User: How does a small protein grip a site that mixes exposed strand backbone, greasy loops and acidic side chains? The target is the type IV secretion protein Rhs from Enterobacterales, possibly just one domain.

Target: MESENSVRPLTTGEIRLAENIFGSSIEWGKVWVHCESYLPFGLQGKYVGMTPNGEMYFRKETYLKDFSISSNSNQHFFIHEMVDVWQQQHGMWVKTRGLFSWASSYKYTLDENKKLNDYGMEQQAQIIADYFLLKTYGVRGLKNEIGRMAGFQGTLDSSTMPLYRKILPPSIL

Starting minibinder: DLHASYFPGPSEEELREEREKAREQARMLAQKLRDARRSGSGSEEEIELLEMYFRIAIFNFRHNSRMLEEFQ

Reply: It must replace the water it displaces with hydrogen bonds and close packing. This binder lays a strand along target Y47 to T51 and rests two helices against the loop around target F41. All structures and outcomes here are a model's predictions, with nothing measured. Each step mutates the parent, the best binder so far.

User: The first step is K32I+A57E. Binder K32 rests on target F41, and A57 grazes target L43.

Reply: It scores far below the parent, with no reliable pose. A charge beside greasy L43 may be costly, though either mutation could be responsible.

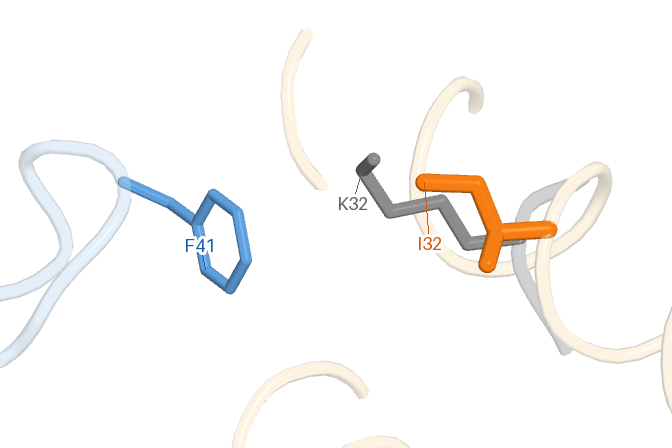
K32I near target F41, overlaid on the parent's pose, with the old side chain gray, the new orange and target residues blue. These views use one predicted model apiece and draw its polar contacts as dashes; the text goes by what most predictions agree on, which may be fewer bonds.

User: What about L2I+M28I+Y53D? L2 touches target Y38, M50 and L99, M28 touches F41, and Y53 covers P40, F41 and L43.

Reply: This scores far below the parent and cannot be placed confidently. Aspartate plausibly makes a poor cover for that nonpolar patch.

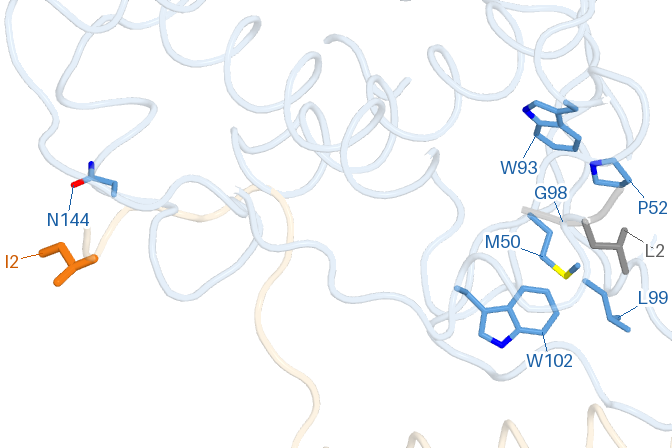
L2I overlaid on the parent's pose, near target M50, P52 and L99.

User: Next is H3V+Q25F+Y53F. H3 meets target D84 and the T51 backbone, Q25 hydrogen-bonds to the F41 and G42 backbone and touches L43, and Y53 covers the same patch.

Reply: The variant scores far below, leaving no trustworthy pose to explain it. Each mutation removes a polar group, but their effects cannot be separated.

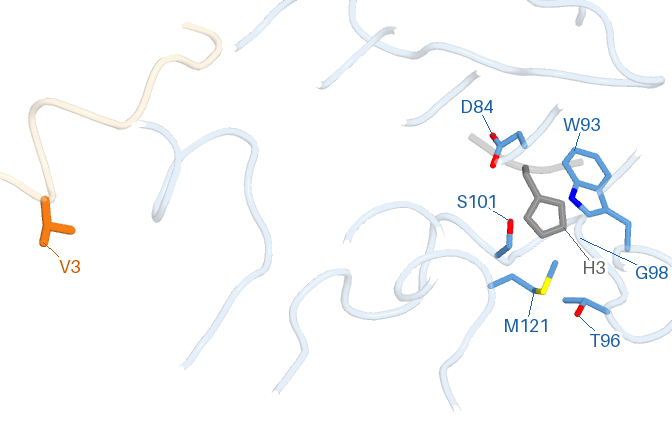
H3V overlaid on the parent's pose, near target D84, W93 and M121.

User: And A4R+Y53L? A4 lies against target W102, and Y53 against the F41 loop.

Reply: That scores below the parent. Leucine keeps the loop contacts, but arginine finds no lasting partner. The pose shifts and binder S5 loses its backbone bond to target G49, suggesting that arginine unsettles the strand.

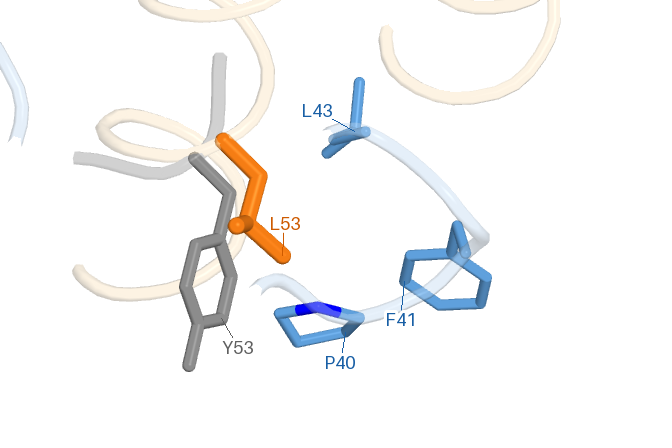
Y53L beside target P40, F41 and L43.

User: Consider H3R+F7N. H3 sits by target T51 and D84, while F7 bonds to the Y47 backbone and contacts T62, S73, N74, F77 and M149.

Reply: The pair scores about level, so the parent stays. R3 forms salt bridges with target D84 and E122 and a hydrogen bond with Q87. N7 bonds to N74 but gives up S73 and M149, so a gain and a loss may cancel.

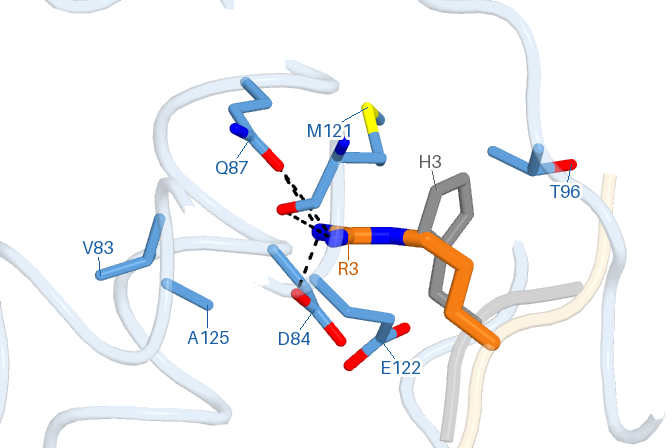
H3R among target D84, Q87, M121 and E122.

User: What of A4T+E14V+E18D? A4 touches target W102, E14 hydrogen-bonds to Y47, and E18 contacts Y47 and bonds to the K46 backbone.

Reply: It scores below the parent. D18 gains a salt bridge to target K46, but V14 cannot hydrogen-bond to Y47, and binder Y6 loses its packing on V48 and W102. Those losses probably outweigh the bridge.

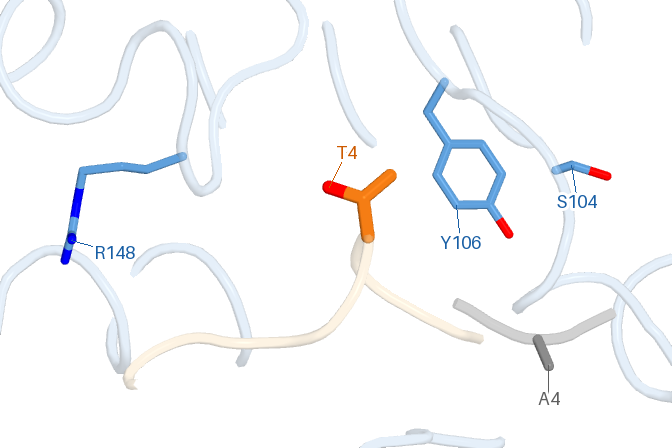
A4T near target S104, Y106 and R148, with the old binder overlaid on the new pose.

User: Now D1N+S5E. D1 has no regular partner, and S5 bonds to target E81 and the G49 backbone and touches H80.

Reply: The result is roughly even with the parent, which is retained. N1 reaches target W93. E5 keeps the backbone bond and bonds to H80, but repulsion from E122 may offset any benefit.

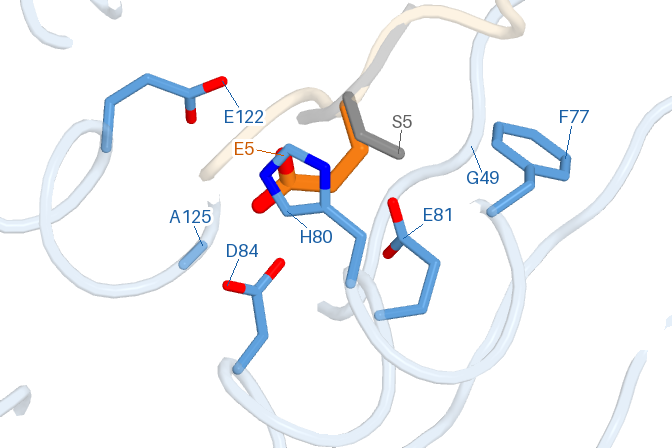
S5E near target G49, H80, E81 and E122.

User: How about H3R+A4L? H3 is still by target T51 and D84, and A4 by W102.

Reply: This scores above the parent and replaces it. R3 again engages target D84, E122 and Q87, while L4 settles on V48 and M50. The strand now seems to suit both acidic and greasy neighbors, though neither mutation is isolated.

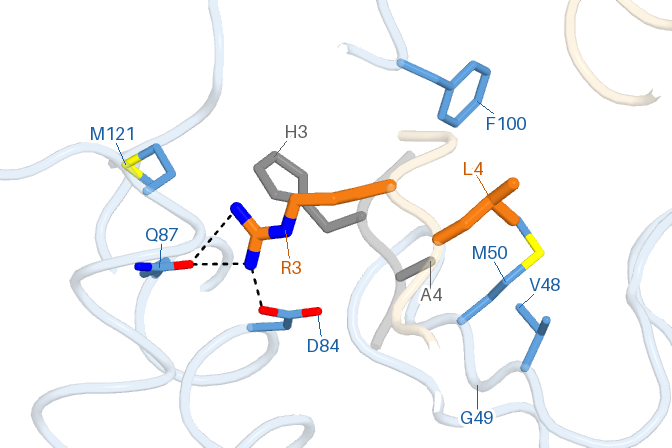
H3R+A4L with target V48, M50, D84 and Q87.

User: Then D1Q+Q25T? D1 lacks a partner, and Q25 touches target L43 and bonds to the F41 and G42 backbone.

Reply: It scores above the parent, and both mutations carry forward. Q1 rests on target W93, and binder Y6 regains its packing on W102. T25 keeps L43 but drops the hydrogen bonds, so these appear dispensable. The source of the gain is unclear.

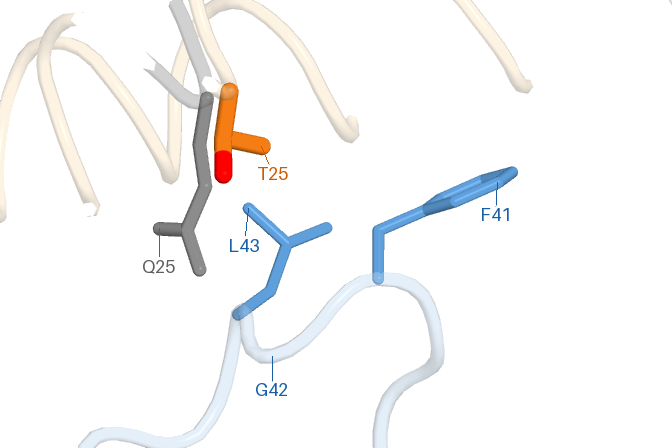
Q25T beside target F41, G42 and L43.

User: Take R3L+A57D. R3 holds target D84, E122 and Q87, and A57 skims L43.

Reply: The variant scores far below the parent. L3 makes a backbone bond to target T51 but cannot form salt bridges, and D57 presses a charge against L43. Both probably hurt.

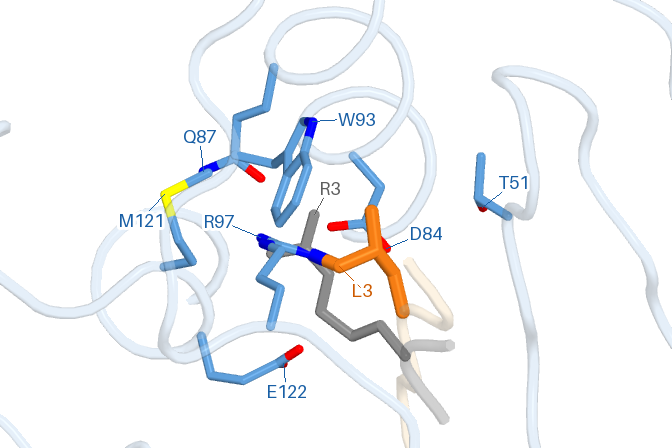
R3L near target T51, D84, Q87 and E122.

User: And R3K+R66M? R3 has those same partners, and R66 has no consistent one.

Reply: It scores about the same and is not kept. K3 preserves both salt bridges without the bond to target Q87, and M66 only brushes S104. Positive charge appears to be the main requirement at position 3.

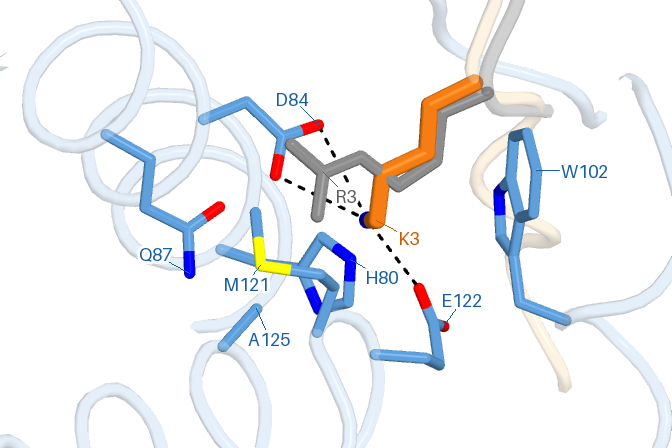
R3K near target D84, Q87 and E122.

User: What about S5L+P8V+E18Q? S5 bonds to target G49, H80 and E81, P8 touches M149, and E18 contacts K46 and Y47.

Reply: Together they score far below the parent. L5 bonds to the backbone of target Y47 instead of G49, suggesting that the strand slips out of register. V8 loses M149, and Q18 barely reaches the target.

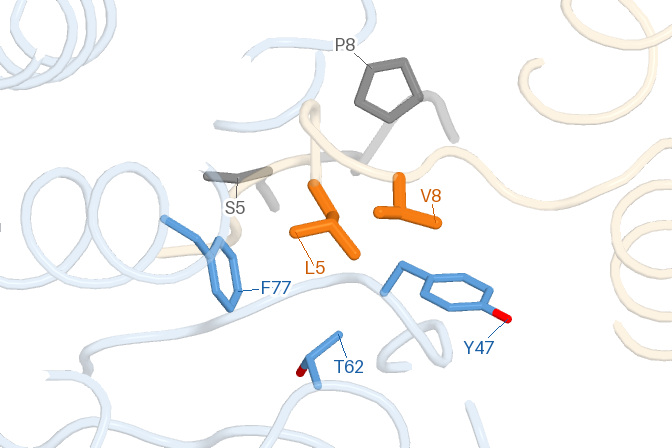
S5L+P8V near target Y47, T62 and F77, with the old binder overlaid on the new pose.

User: Next, K32R+R66H. K32 leans on target F41, and R66 has no steady partner.

Reply: This scores on a par with the parent, which stands. R32 also leans on F41 and H66 stays unengaged, so little seems to change chemically.

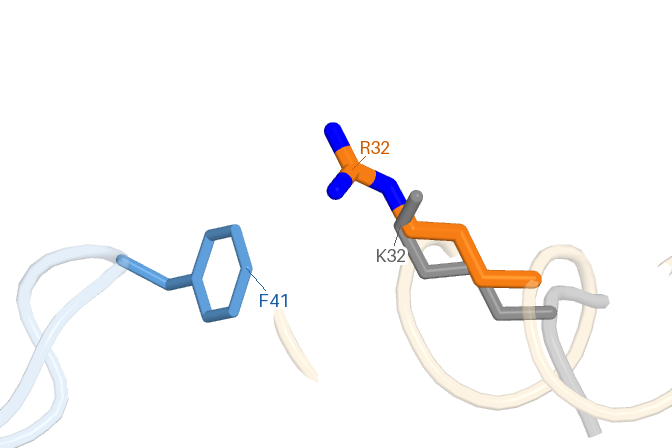
K32R beside target F41.

User: How does L4M+Y53H fare? L4 contacts target V48, M50 and F100, and Y53 contacts P40, F41 and L43.

Reply: It scores below the parent. M4 adds a backbone bond to target A103 but loses F100, while H53 loses F41. Thinner hydrophobic packing is a likely cause.

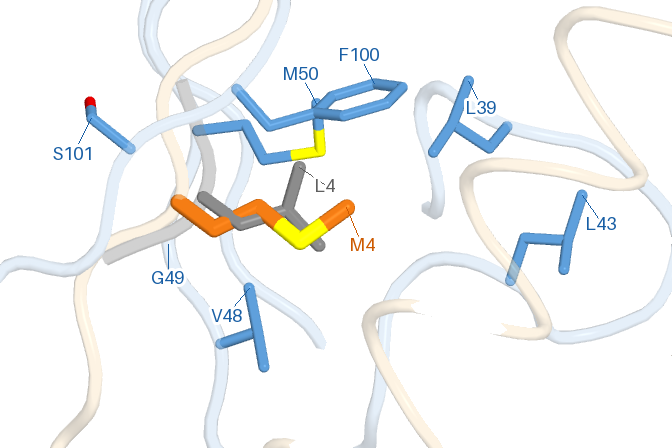
L4M near target V48, M50 and F100.

User: And Q1E+Y53K+R55G? Q1 touches target W93, Y53 covers the F41 loop, and R55 grazes L99 and F100.

Reply: This set scores far below the parent, without a dependable pose. Lysine may suit the greasy loop poorly, and glycine may weaken the binder's helix.

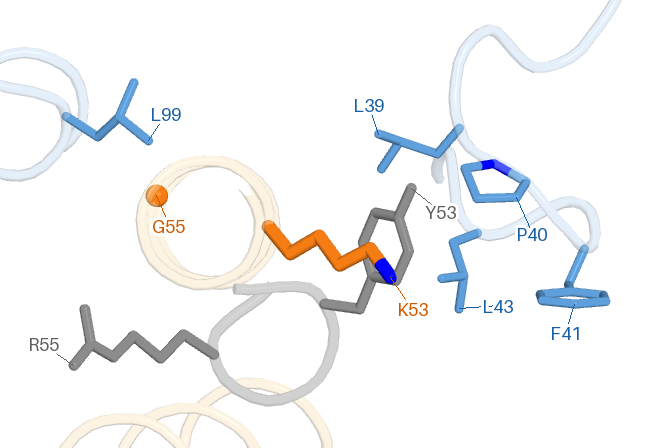
Y53K+R55G near target P40, F41, L43 and L99.

User: Consider E18I+F59M. E18 contacts target K46 and Y47, and binder F59 rests on F100.

Reply: It scores about level, leaving the parent in place. I18 loses contact and M59 shifts to target W102. Neither original side chain appears essential.

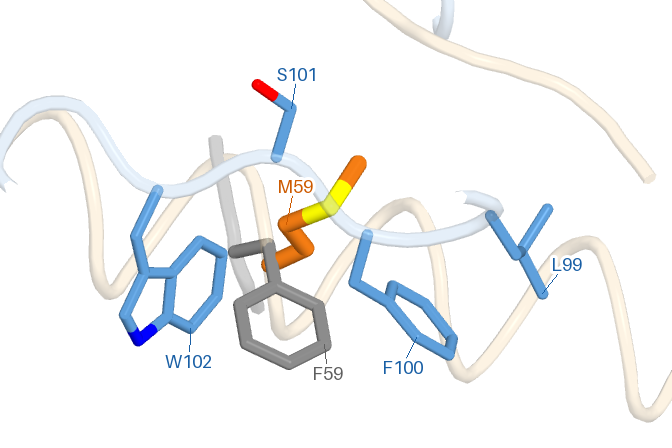
F59M near target F100 and W102.

User: What of L4Q+P10I+K21E? L4 sits on target V48, M50 and F100, P10 on Y47, and K21 near the like-charged K46.

Reply: The trio scores much like the parent and is set aside. Q4 keeps target V48 and M50 and makes backbone bonds to S101 and A103, I10 keeps Y47, and E21 pairs with K46. Binder R3 loses its bridge to E122, perhaps cancelling these gains.

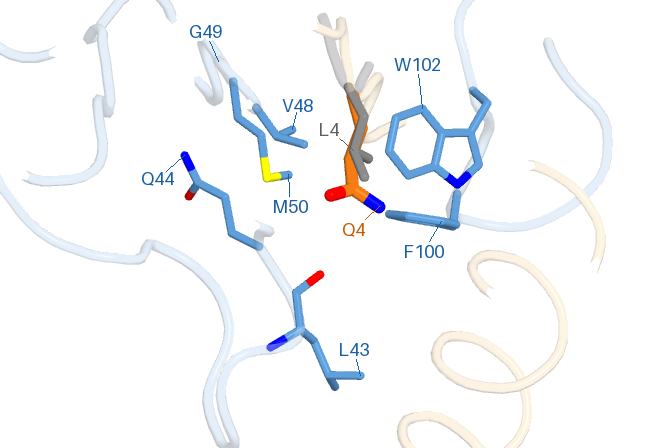
L4Q near target V48, M50 and W102.

User: And P10I+F59N+N64Y? P10 touches target Y47, F59 touches F100, and N64 has no lasting contact.

Reply: This scores above the parent and is adopted. I10 keeps target Y47, Y64 skims G45 and V48, and N59 and binder H63 both meet W102. Binder L4 gains a backbone bond to S101. Better seating around W102 may explain it, but no single mutation can be credited.

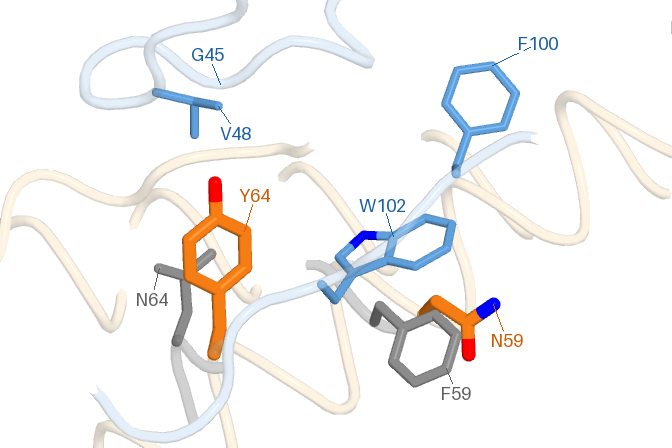
F59N+N64Y near target G45, V48, F100 and W102.

User: Which design is best overall, and what does this target want?

Reply: The best carries D1Q+H3R+A4L+P10I+Q25T+F59N+N64Y and scores far above the start, with a confidently predicted interface.

Final binder: QLRLSYFPGISEEELREEREKARETARMLAQKLRDARRSGSGSEEEIELLEMYFRIAINNFRHYSRMLEEFQ

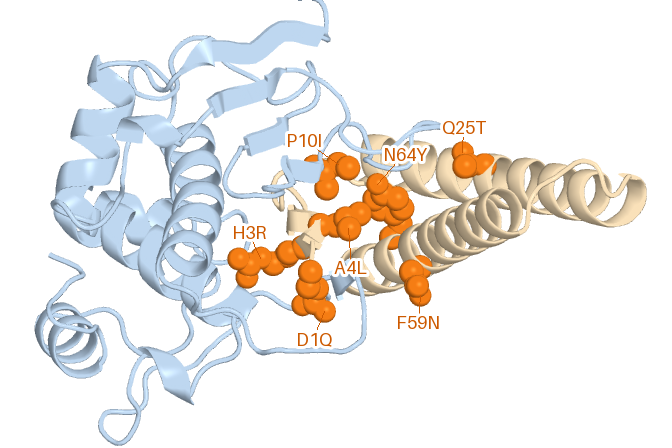
The final complex, with the target pale blue, the binder pale orange and side chains that differ from the start as orange spheres.

The predictions favor a binder strand with backbone bonds to target Y47, G49, L99 and S101. Along it, they favor a positive residue at position 3 for target D84 and E122, and leucine at 4 on V48 and M50, with glutamine apparently tolerated. Position 5 suits a hydrogen-bonding side chain near target H80 and E81, while binder L2, Y6 and F7 supply nonpolar packing.

On the helices, they favor tyrosine at 53 over target P40, F41 and L43, supported by binder M28, L29 and I56, with N59, N60 and H63 around target W102. Every variant replacing Y53 scores below its parent, though always with other mutations present. With the same caveat, the predictions argue against nonpolar side chains at 3 or 5, arginine at 4, and acids at 57 beside target L43.